Student: The target is a DUF4410 domain-containing protein from Niveibacterium umoris: MLALASAACTMNPPPYATSFQNVQKIKKLQQPVKVGTFDLGSNELAKISLRANTMKPAQGSFADYVRGAAIAELQQGNKLATDGDNELIATVTENMLDSTGFETGHGRMAARFTLKRGSATSFNKTLTANVDWPSSFVGSIAIPNAVNAYPDLVEKLLGNLWSDPDFVNALK

The starting design is an 84-residue minibinder: SLKFTGPLTLEERDELVDIMEINVFSVLGEIAEEYGVSLEDLEEKLLTKEIGEMLFEAFRGADTEEEFKAAFREFAISYYFKNQ

Predicted starting complex, target first:
């Protein structure tokens, strides 16, 4: 059987599971955060090509995936606000999984995070994350491994946000 | 023509790897059938990181897919049966 994308099969990243380590970072924040709009910076980020197969989120956009992850972690860390002065918004500017390597796959994500306090911007920084995973010459191994790496990429990006000294200080 | 010299975009790499893999499995299937050997064993012995990287460079530099397949077939038969 060829692992072709002949039927344009769409794969979905696994549902995000909250990170114990990220939740511990969130618990140290001094103020709760309301989550606003997360968007993609361009239409090219709406899908990820994996050896001519396509990965798309099960619902909404990849920005919605990251937003849902952020909400879940803030909620589990008891720092999610429904109302309040601190609003987190984001624009995803890089969203890449490279499954073409025969030993190692590489992923990269970047997003500009903005924290608003009332009408003022208290934090505005582009953060990045990179992950690697075991790959293979064989597409039926390489492609699922890349798909399964997506939550790890999001986890690392959000971890970099929750522990960023400027972000932490903006919430003091 | 496959002649993709120089840097590749991720999209180009994706496409080339996918097409190359189709060609590689087609050749291995033919060898398995013709010589009565296990396709699984051919794959295990030939589709390593090192050979895969060599094949990718050969594939991107080939004039045609047919040229690549012919060269790969000769390599695969020689390599596999020398290691028996």
């Amino acid at each position: 059987m060829l692992a072709l994308a002949s039927a344009a099969c769409t794969m979905n990243p696994p549902p995000y599971a909250t990170s114990f380590q990220n939740v511990q970072k969130i618990k140290k924040l001094q103020q709760p955060v309301k989550v606003g709009t997360f968007d993609l910076g361009s239409n090219e980020l709406a899908k990820i090509s994996l050896r001519a197969n396509t990965m798309k989120p099960a619902q909404g956009s990849f920005a919605d995936y990251v937003r849902g992850a952020a909400i879940a972690e803030l909620q589990q860390g008891n720092k999610l606000a429904t109302d309040g002065d601190n609003e987190l918004i984001a624009t995803v500017t890089e969203n890449m999984l490279d499954s073409t390597g025969f030993e190692t796959g590489h992923g990269r994500m970047a997003a500009r995070f903005t924290l608003k306090r009332g009408s003022a911007t208290s934090f505005n920084k582009t953060l990045t994350a990179n992950v690697d995973w075991p790959s293979s010459f064989v597409g039926s191994i390489a492609i699922p491994n890349a798909v399964n790496a997506y939550p790890d990429l999001v986890e690392k990006l959000l971890g970099n946000l929750w522990s960023d000294p400027d972000f932490v200080n903006a919430l003091k | 023509s496959l002649k993709f010299t120089g840097p590749l975009t991720l999209e180009e790499r994706d496409e080339l790897v996918d097409i190359m893999e189709i060609n590689v499995f087609s050749v291995l299937g033919e060898i398995a059938e013709e010589y009565g050997v296990s396709l699984e064993d051919l794959e295990e012995k030939l589709l390593t990181k090192e050979i895969g990287e060599m094949l990718f460079e050969a594939f991107r530099g080939a004039d045609t897919e047919e040229e690549f397949k012919a060269a790969f077939r000769e390599f695969a038969i020689s390599y596999y049966f020398k290691n028996q």

How does it sit?

Tutor: Its first helix supplies most contacts. Binder L10, R13, D14 and D18 lie along target S49, R51, A52, M96, D98 and T100. Binder V17, M20, E21, V24, F25 and loop residue L47 meet the target loops carrying F102, F137 and V138, while K49 in helix 3 pairs with target E103. Every structure and outcome here is a computed prediction, with no lab measurement behind it.

Student: Does E21→Q, in helix 1, weaken the predicted interaction?

Tutor: Yes, it weakens it. Binder E21 forms a salt bridge with target R51, rests against F137 and V138, and hydrogen-bonds to the G139 backbone. Glutamine has a similar shape but no charge, which may matter, though this variant cannot be placed reliably.

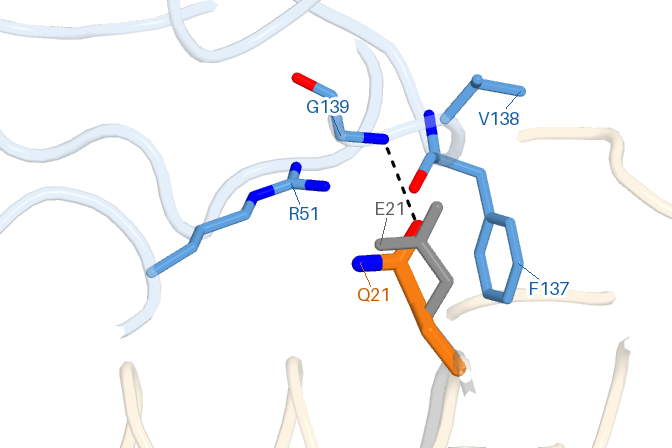
E21→Q beside target R51, F137, V138 and G139, with the old side chain gray, the new one orange and target residues blue. These views use one predicted model apiece and draw its polar contacts as dashes; the text counts only contacts that most of the models share.

Student: Would R13→H, also in helix 1, tighten or loosen the modelled grip?

Tutor: Loosen it greatly. Binder R13 lies against target T100 and hydrogen-bonds to it. Histidine is shorter and usually neutral, so it may not reproduce that contact. Its binding position is uncertain.

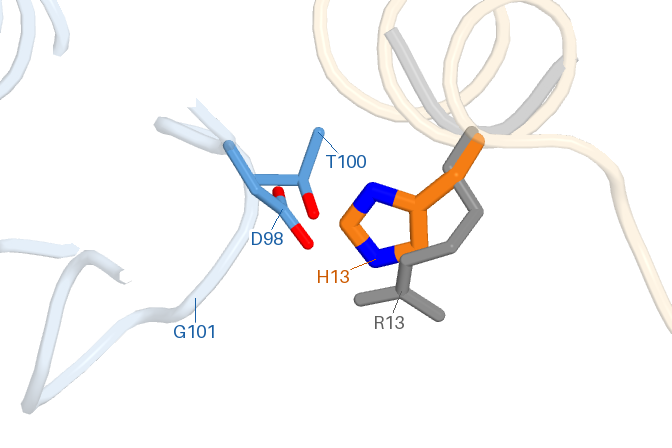
R13→H laid onto the earlier pose, near target D98, T100 and G101.

Student: Describe the change in predicted affinity from R13→G.

Tutor: It falls sharply, and no dependable pose emerges. Glycine leaves no side chain to meet target T100, and it may also destabilize the helix.

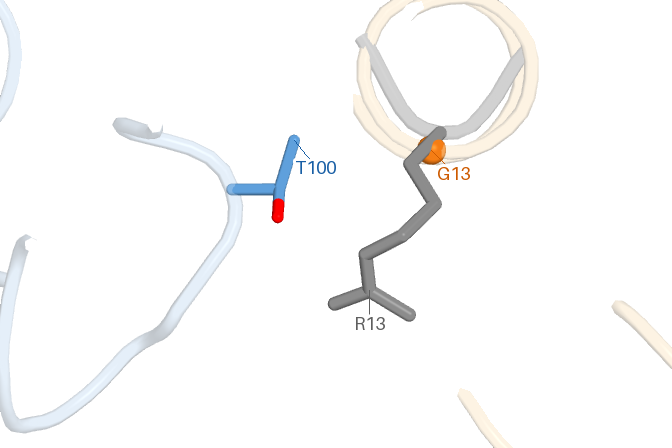
R13→G beside target T100.

Student: Is K49→R, in helix 3, predicted to improve or worsen binding?

Tutor: Neither; it looks neutral. Both side chains touch target E103 and form a salt bridge with it, so either long, positive residue seems to serve. K49 stays.

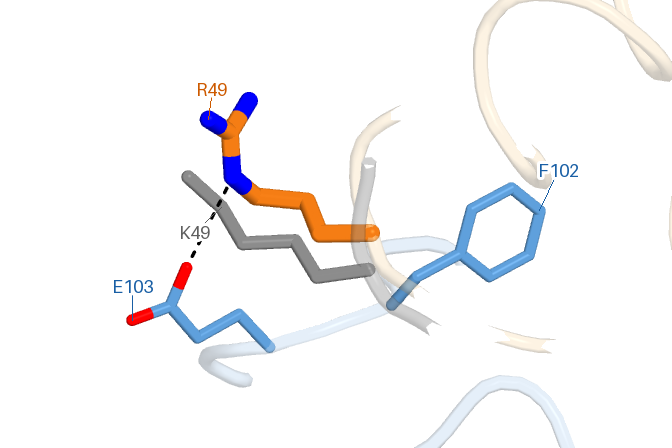
K49→R near target F102 and E103.

Student: Does E21→M cost us any predicted binding?

Tutor: Yes, a great deal, and the docking becomes uncertain. Methionine might still lie against target F137 and V138, but it has no charge for R51 and is a poor hydrogen-bond partner for G139.

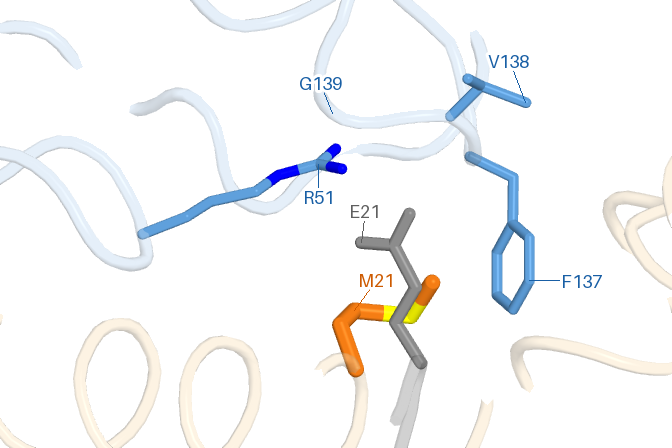
E21→M near target R51, F137, V138 and G139.

Student: Does D14→N, in helix 1, weaken the modelled interaction?

Tutor: No, it tightens considerably. Binder D14 hydrogen-bonds to target S49 and the R51 backbone. N14 bonds to the backbones of both and stays nestled against S49, R51 and T100, although binder D18 loses touch with R51. An amide can both donate and accept hydrogen bonds, which probably suits exposed backbone better than aspartate, an acceptor only. This becomes the best design so far, and we build on it.

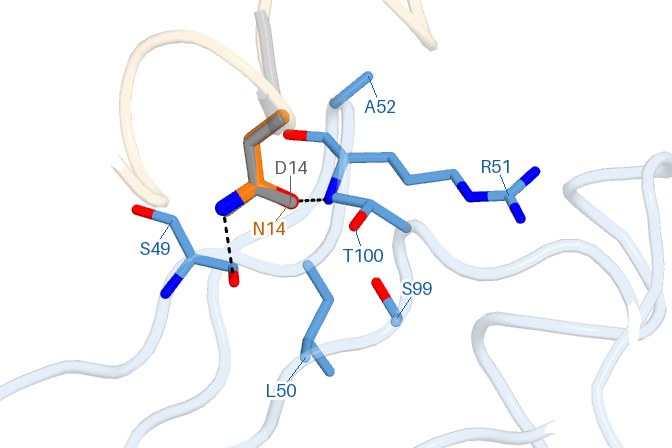
D14→N among target S49, L50, R51, A52, S99 and T100.

Student: Would N14→A tighten or loosen the predicted grip?

Tutor: Loosen it severely. Both bonds to the target backbone disappear, and alanine touches only R51. It suits a helix well, so the loss probably comes from the missing amide.

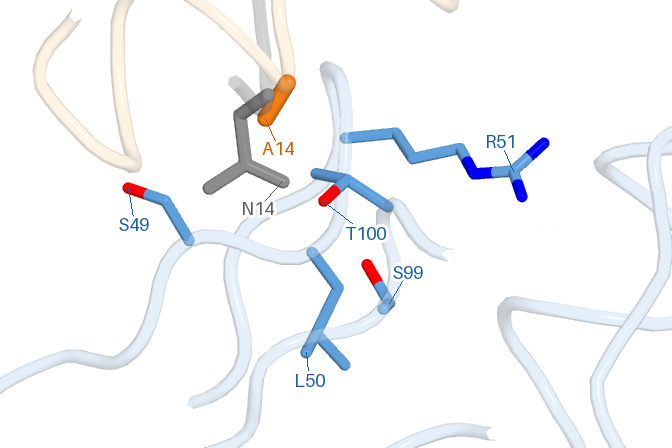
N14→A near target S49, L50, R51, S99 and T100.

Student: What happens to predicted affinity with L10→F, earlier in that helix?

Tutor: It falls. Leucine contacts target M96 and D98, whereas phenylalanine keeps only D98. Binder N14 also loses its bond to the S49 backbone, suggesting that the rigid ring disturbs the neighboring fit.

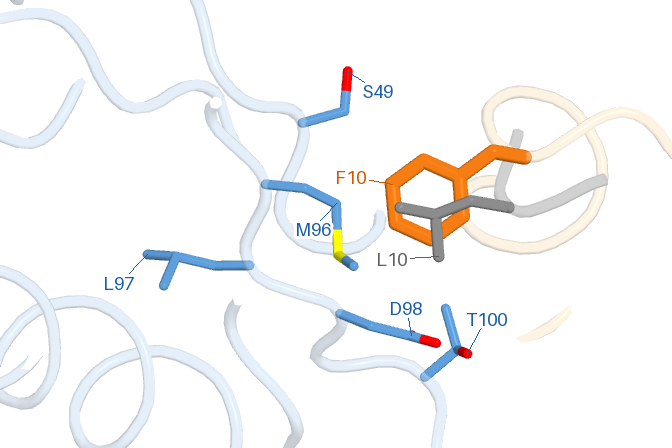
L10→F near target S49, M96, L97, D98 and T100.

Student: Can you tell me whether E21→R improves or worsens computed binding?

Tutor: It worsens it greatly, leaving no trustworthy pose. Glutamate pairs with target R51 and bonds to the G139 backbone. Arginine would bring a like charge toward R51 and cannot accept a hydrogen bond as glutamate does.

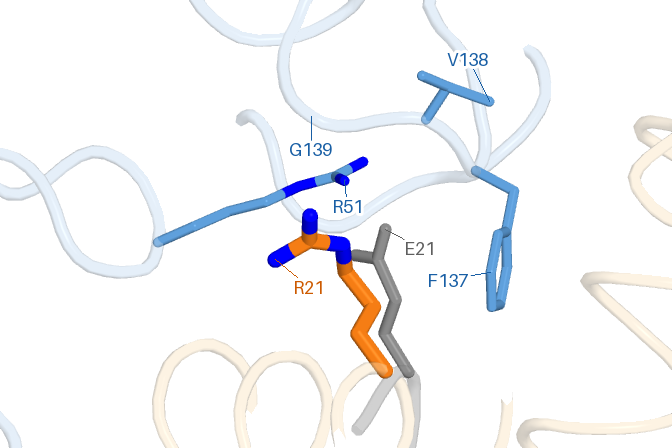
E21→R near target R51, F137, V138 and G139.

Student: Does L47→T, in the loop before helix 3, cost any predicted binding?

Tutor: No, binding holds about level. Threonine gives up leucine's contact with target F137, and binder L55 picks up that ring, perhaps compensating. Binder M20 also loses F102 and F137, and E21 loses its salt bridge, so the contacts don't fully explain the tie. We keep L47.

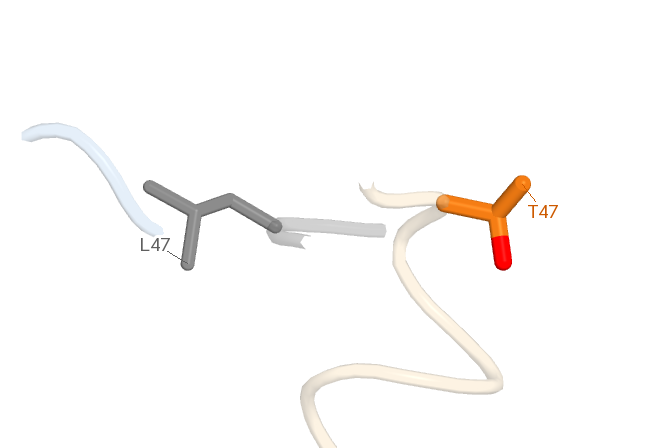
L47→T, with the old binder laid onto the new pose and no target residue close enough to draw.

Student: Does E21→Y weaken the predicted interaction?

Tutor: Yes, drastically. Tyrosine still bonds to the target G139 backbone and touches F137, but loses V138 and the R51 salt bridge. Evidently the backbone bond alone is not enough; glutamate's charge and slimmer shape may both count.

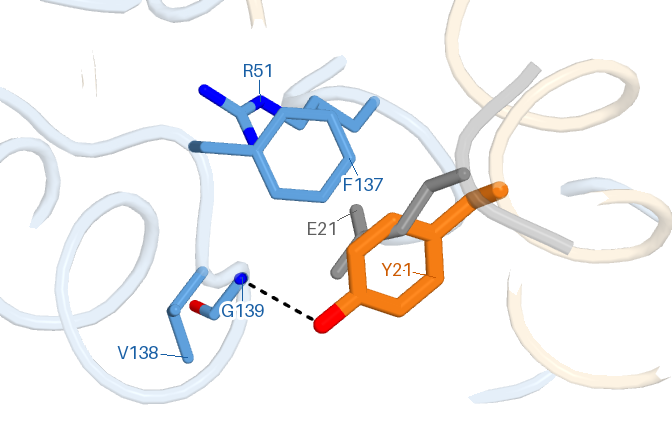
E21→Y near target R51, F137, V138 and G139.

Student: Would N14→H tighten or loosen the modelled grip?

Tutor: Loosen it a lot, and the binder's placement becomes doubtful. Histidine can also donate and accept hydrogen bonds, but its bulkier ring probably cannot meet the target S49 and R51 backbones as asparagine does.

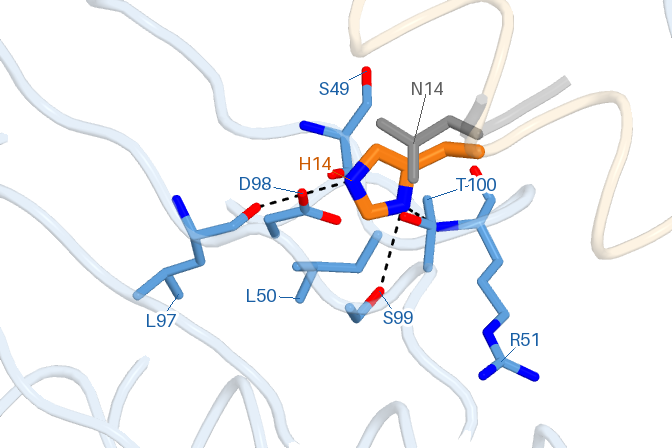
N14→H among target S49, L50, R51, L97, D98, S99 and T100.

Student: Describe what R13→N does to predicted affinity.

Tutor: It drops steeply. In the best design so far, R13 forms a salt bridge with target D98 as well as its hydrogen bond to T100. Asparagine still touches T100 but makes neither bond, which points to a need for arginine's reach and charge.

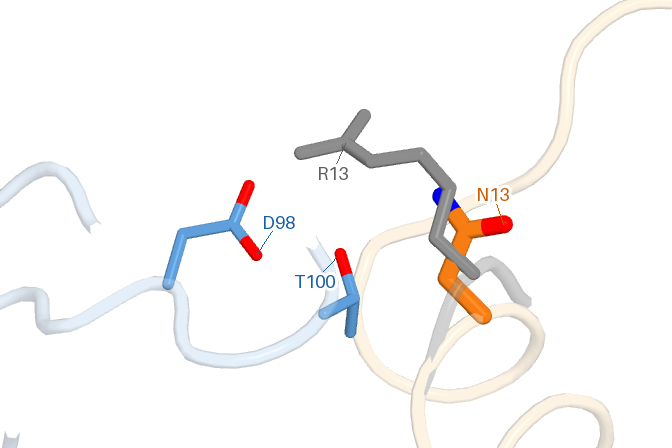
R13→N beside target D98 and T100.

Student: Is L8→I, in the loop before helix 1, expected to improve or worsen binding?

Tutor: Improve it. Neither residue has a lasting contact with the target, so the interface doesn't explain the gain. Isoleucine's branching might steady the loop, but that is a guess. I8 joins N14 in the best design so far.

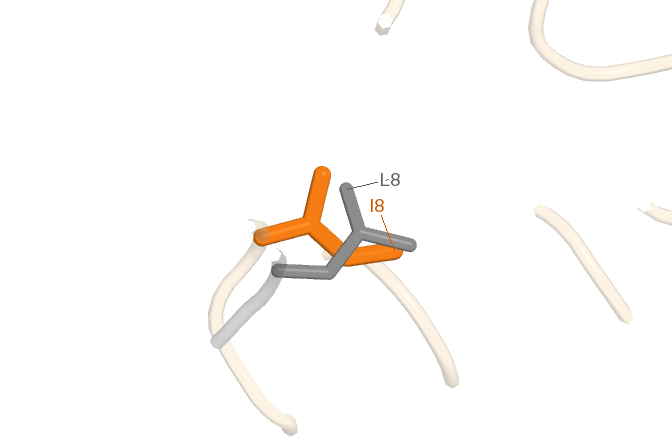
L8→I, with no target residue close enough to draw.

Student: Does G52→L, in helix 3, cost us any modelled binding?

Tutor: No, it gains binding. Glycine only grazes target F102 and F137, while leucine settles against both rings. Binder F25 now reaches F137 and E53 reaches F102, although E21 loses its salt bridge to R51. Filling that hydrophobic gap apparently outweighs the loss, so L52 is carried forward too.

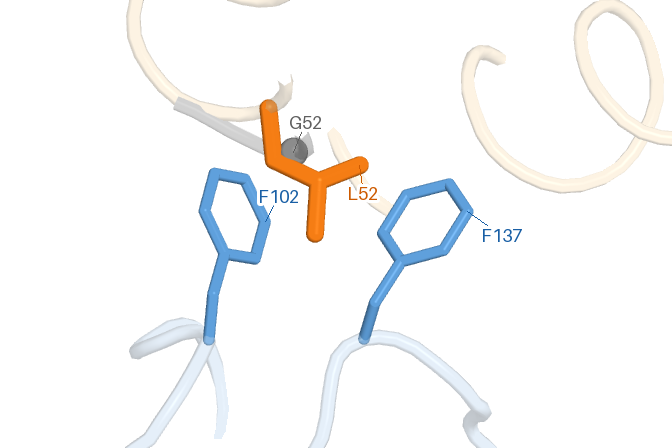
G52→L beside target F102 and F137.

Student: Does N14→S weaken the computed interaction?

Tutor: Yes, it does. Serine touches target R51 but loses T100 and both backbone bonds. Although polar, it is probably too short to bridge S49 and R51.

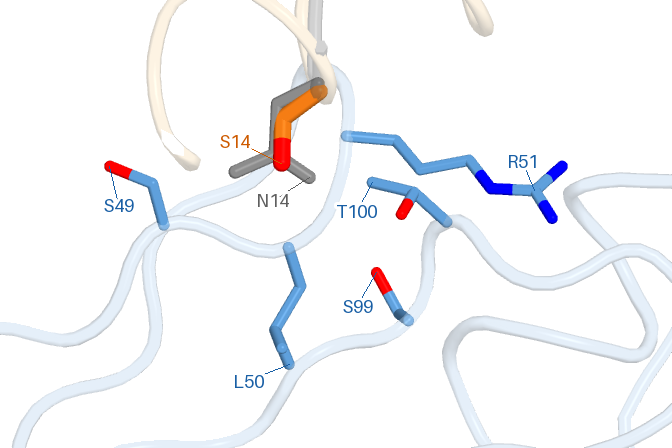
N14→S near target S49, L50, R51, S99 and T100.

Student: Would L47→A tighten or loosen the predicted grip?

Tutor: Loosen it markedly. Alanine no longer reaches target F137, and binder E53 slips off F102. Threonine also lost F137 without a penalty, so that contact cannot be the whole explanation. Alanine may support the loop less well, but the two changes are made on different backgrounds, which blurs the comparison.

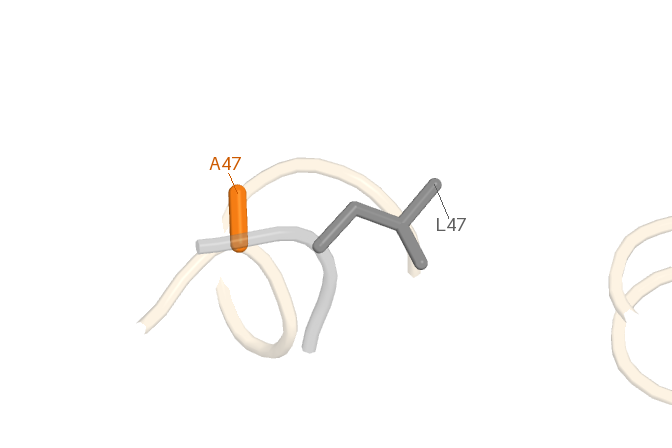
L47→A, with the old binder laid onto the new pose and no target residue close enough to draw.

Student: How does predicted affinity respond to L52→Y?

Tutor: It falls a long way. Tyrosine still contacts target F102 and F137, but binder E53 and F56 both lose F102. The larger ring may wedge helix 3 away from the target.

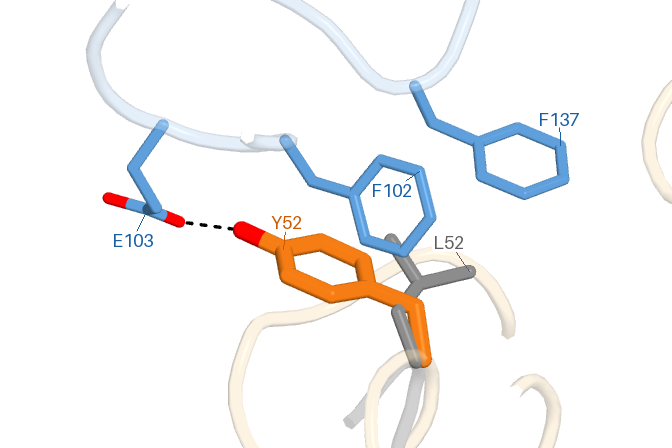
L52→Y near target F102, E103 and F137.

Student: Which design is best overall?

Tutor: The one carrying L8→I + D14→N + G52→L, whose predicted interface is confident and far better than the start's: SLKFTGPITLEERNELVDIMEINVFSVLGEIAEEYGVSLEDLEEKLLTKEILEMLFEAFRGADTEEEFKAAFREFAISYYFKNQ

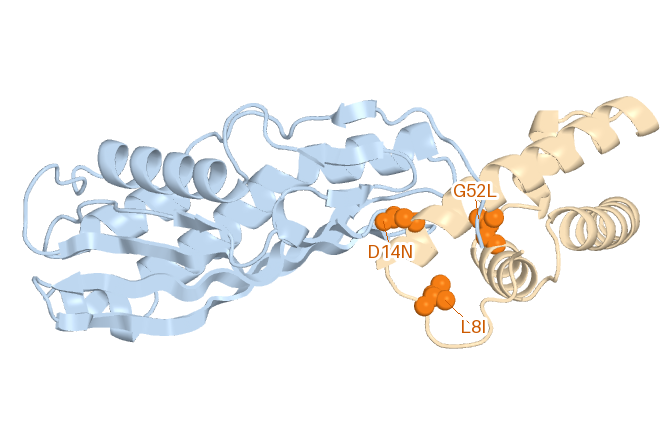
The whole final complex, with the target pale blue, the binder pale orange and side chains that differ from the start as orange spheres.

Student: So what does this target want from a binder?

Tutor: The predictions favor precise polar contacts from helix 1 beside a snug hydrophobic patch. Binder N14 offers an amide to the target S49 and R51 backbones, R13 reaches T100, and L10 fits against M96 and D98. Glutamate beats every alternative tried at 21, where it bonds to the G139 backbone, though its salt bridge is absent from the final design. Lysine or arginine at 49 suits target E103.

Target F102 and F137 are covered mainly by binder V17, M20, V24, F25, L47, L52 and F56. Of those, only 47 and 52 are varied, and leucine serves well at both. Isoleucine at 8 is favored for reasons that remain unclear.

The predictions argue against shortening R13, replacing N14 or E21, trimming 47 to alanine, and putting aromatic rings at 10 or 52.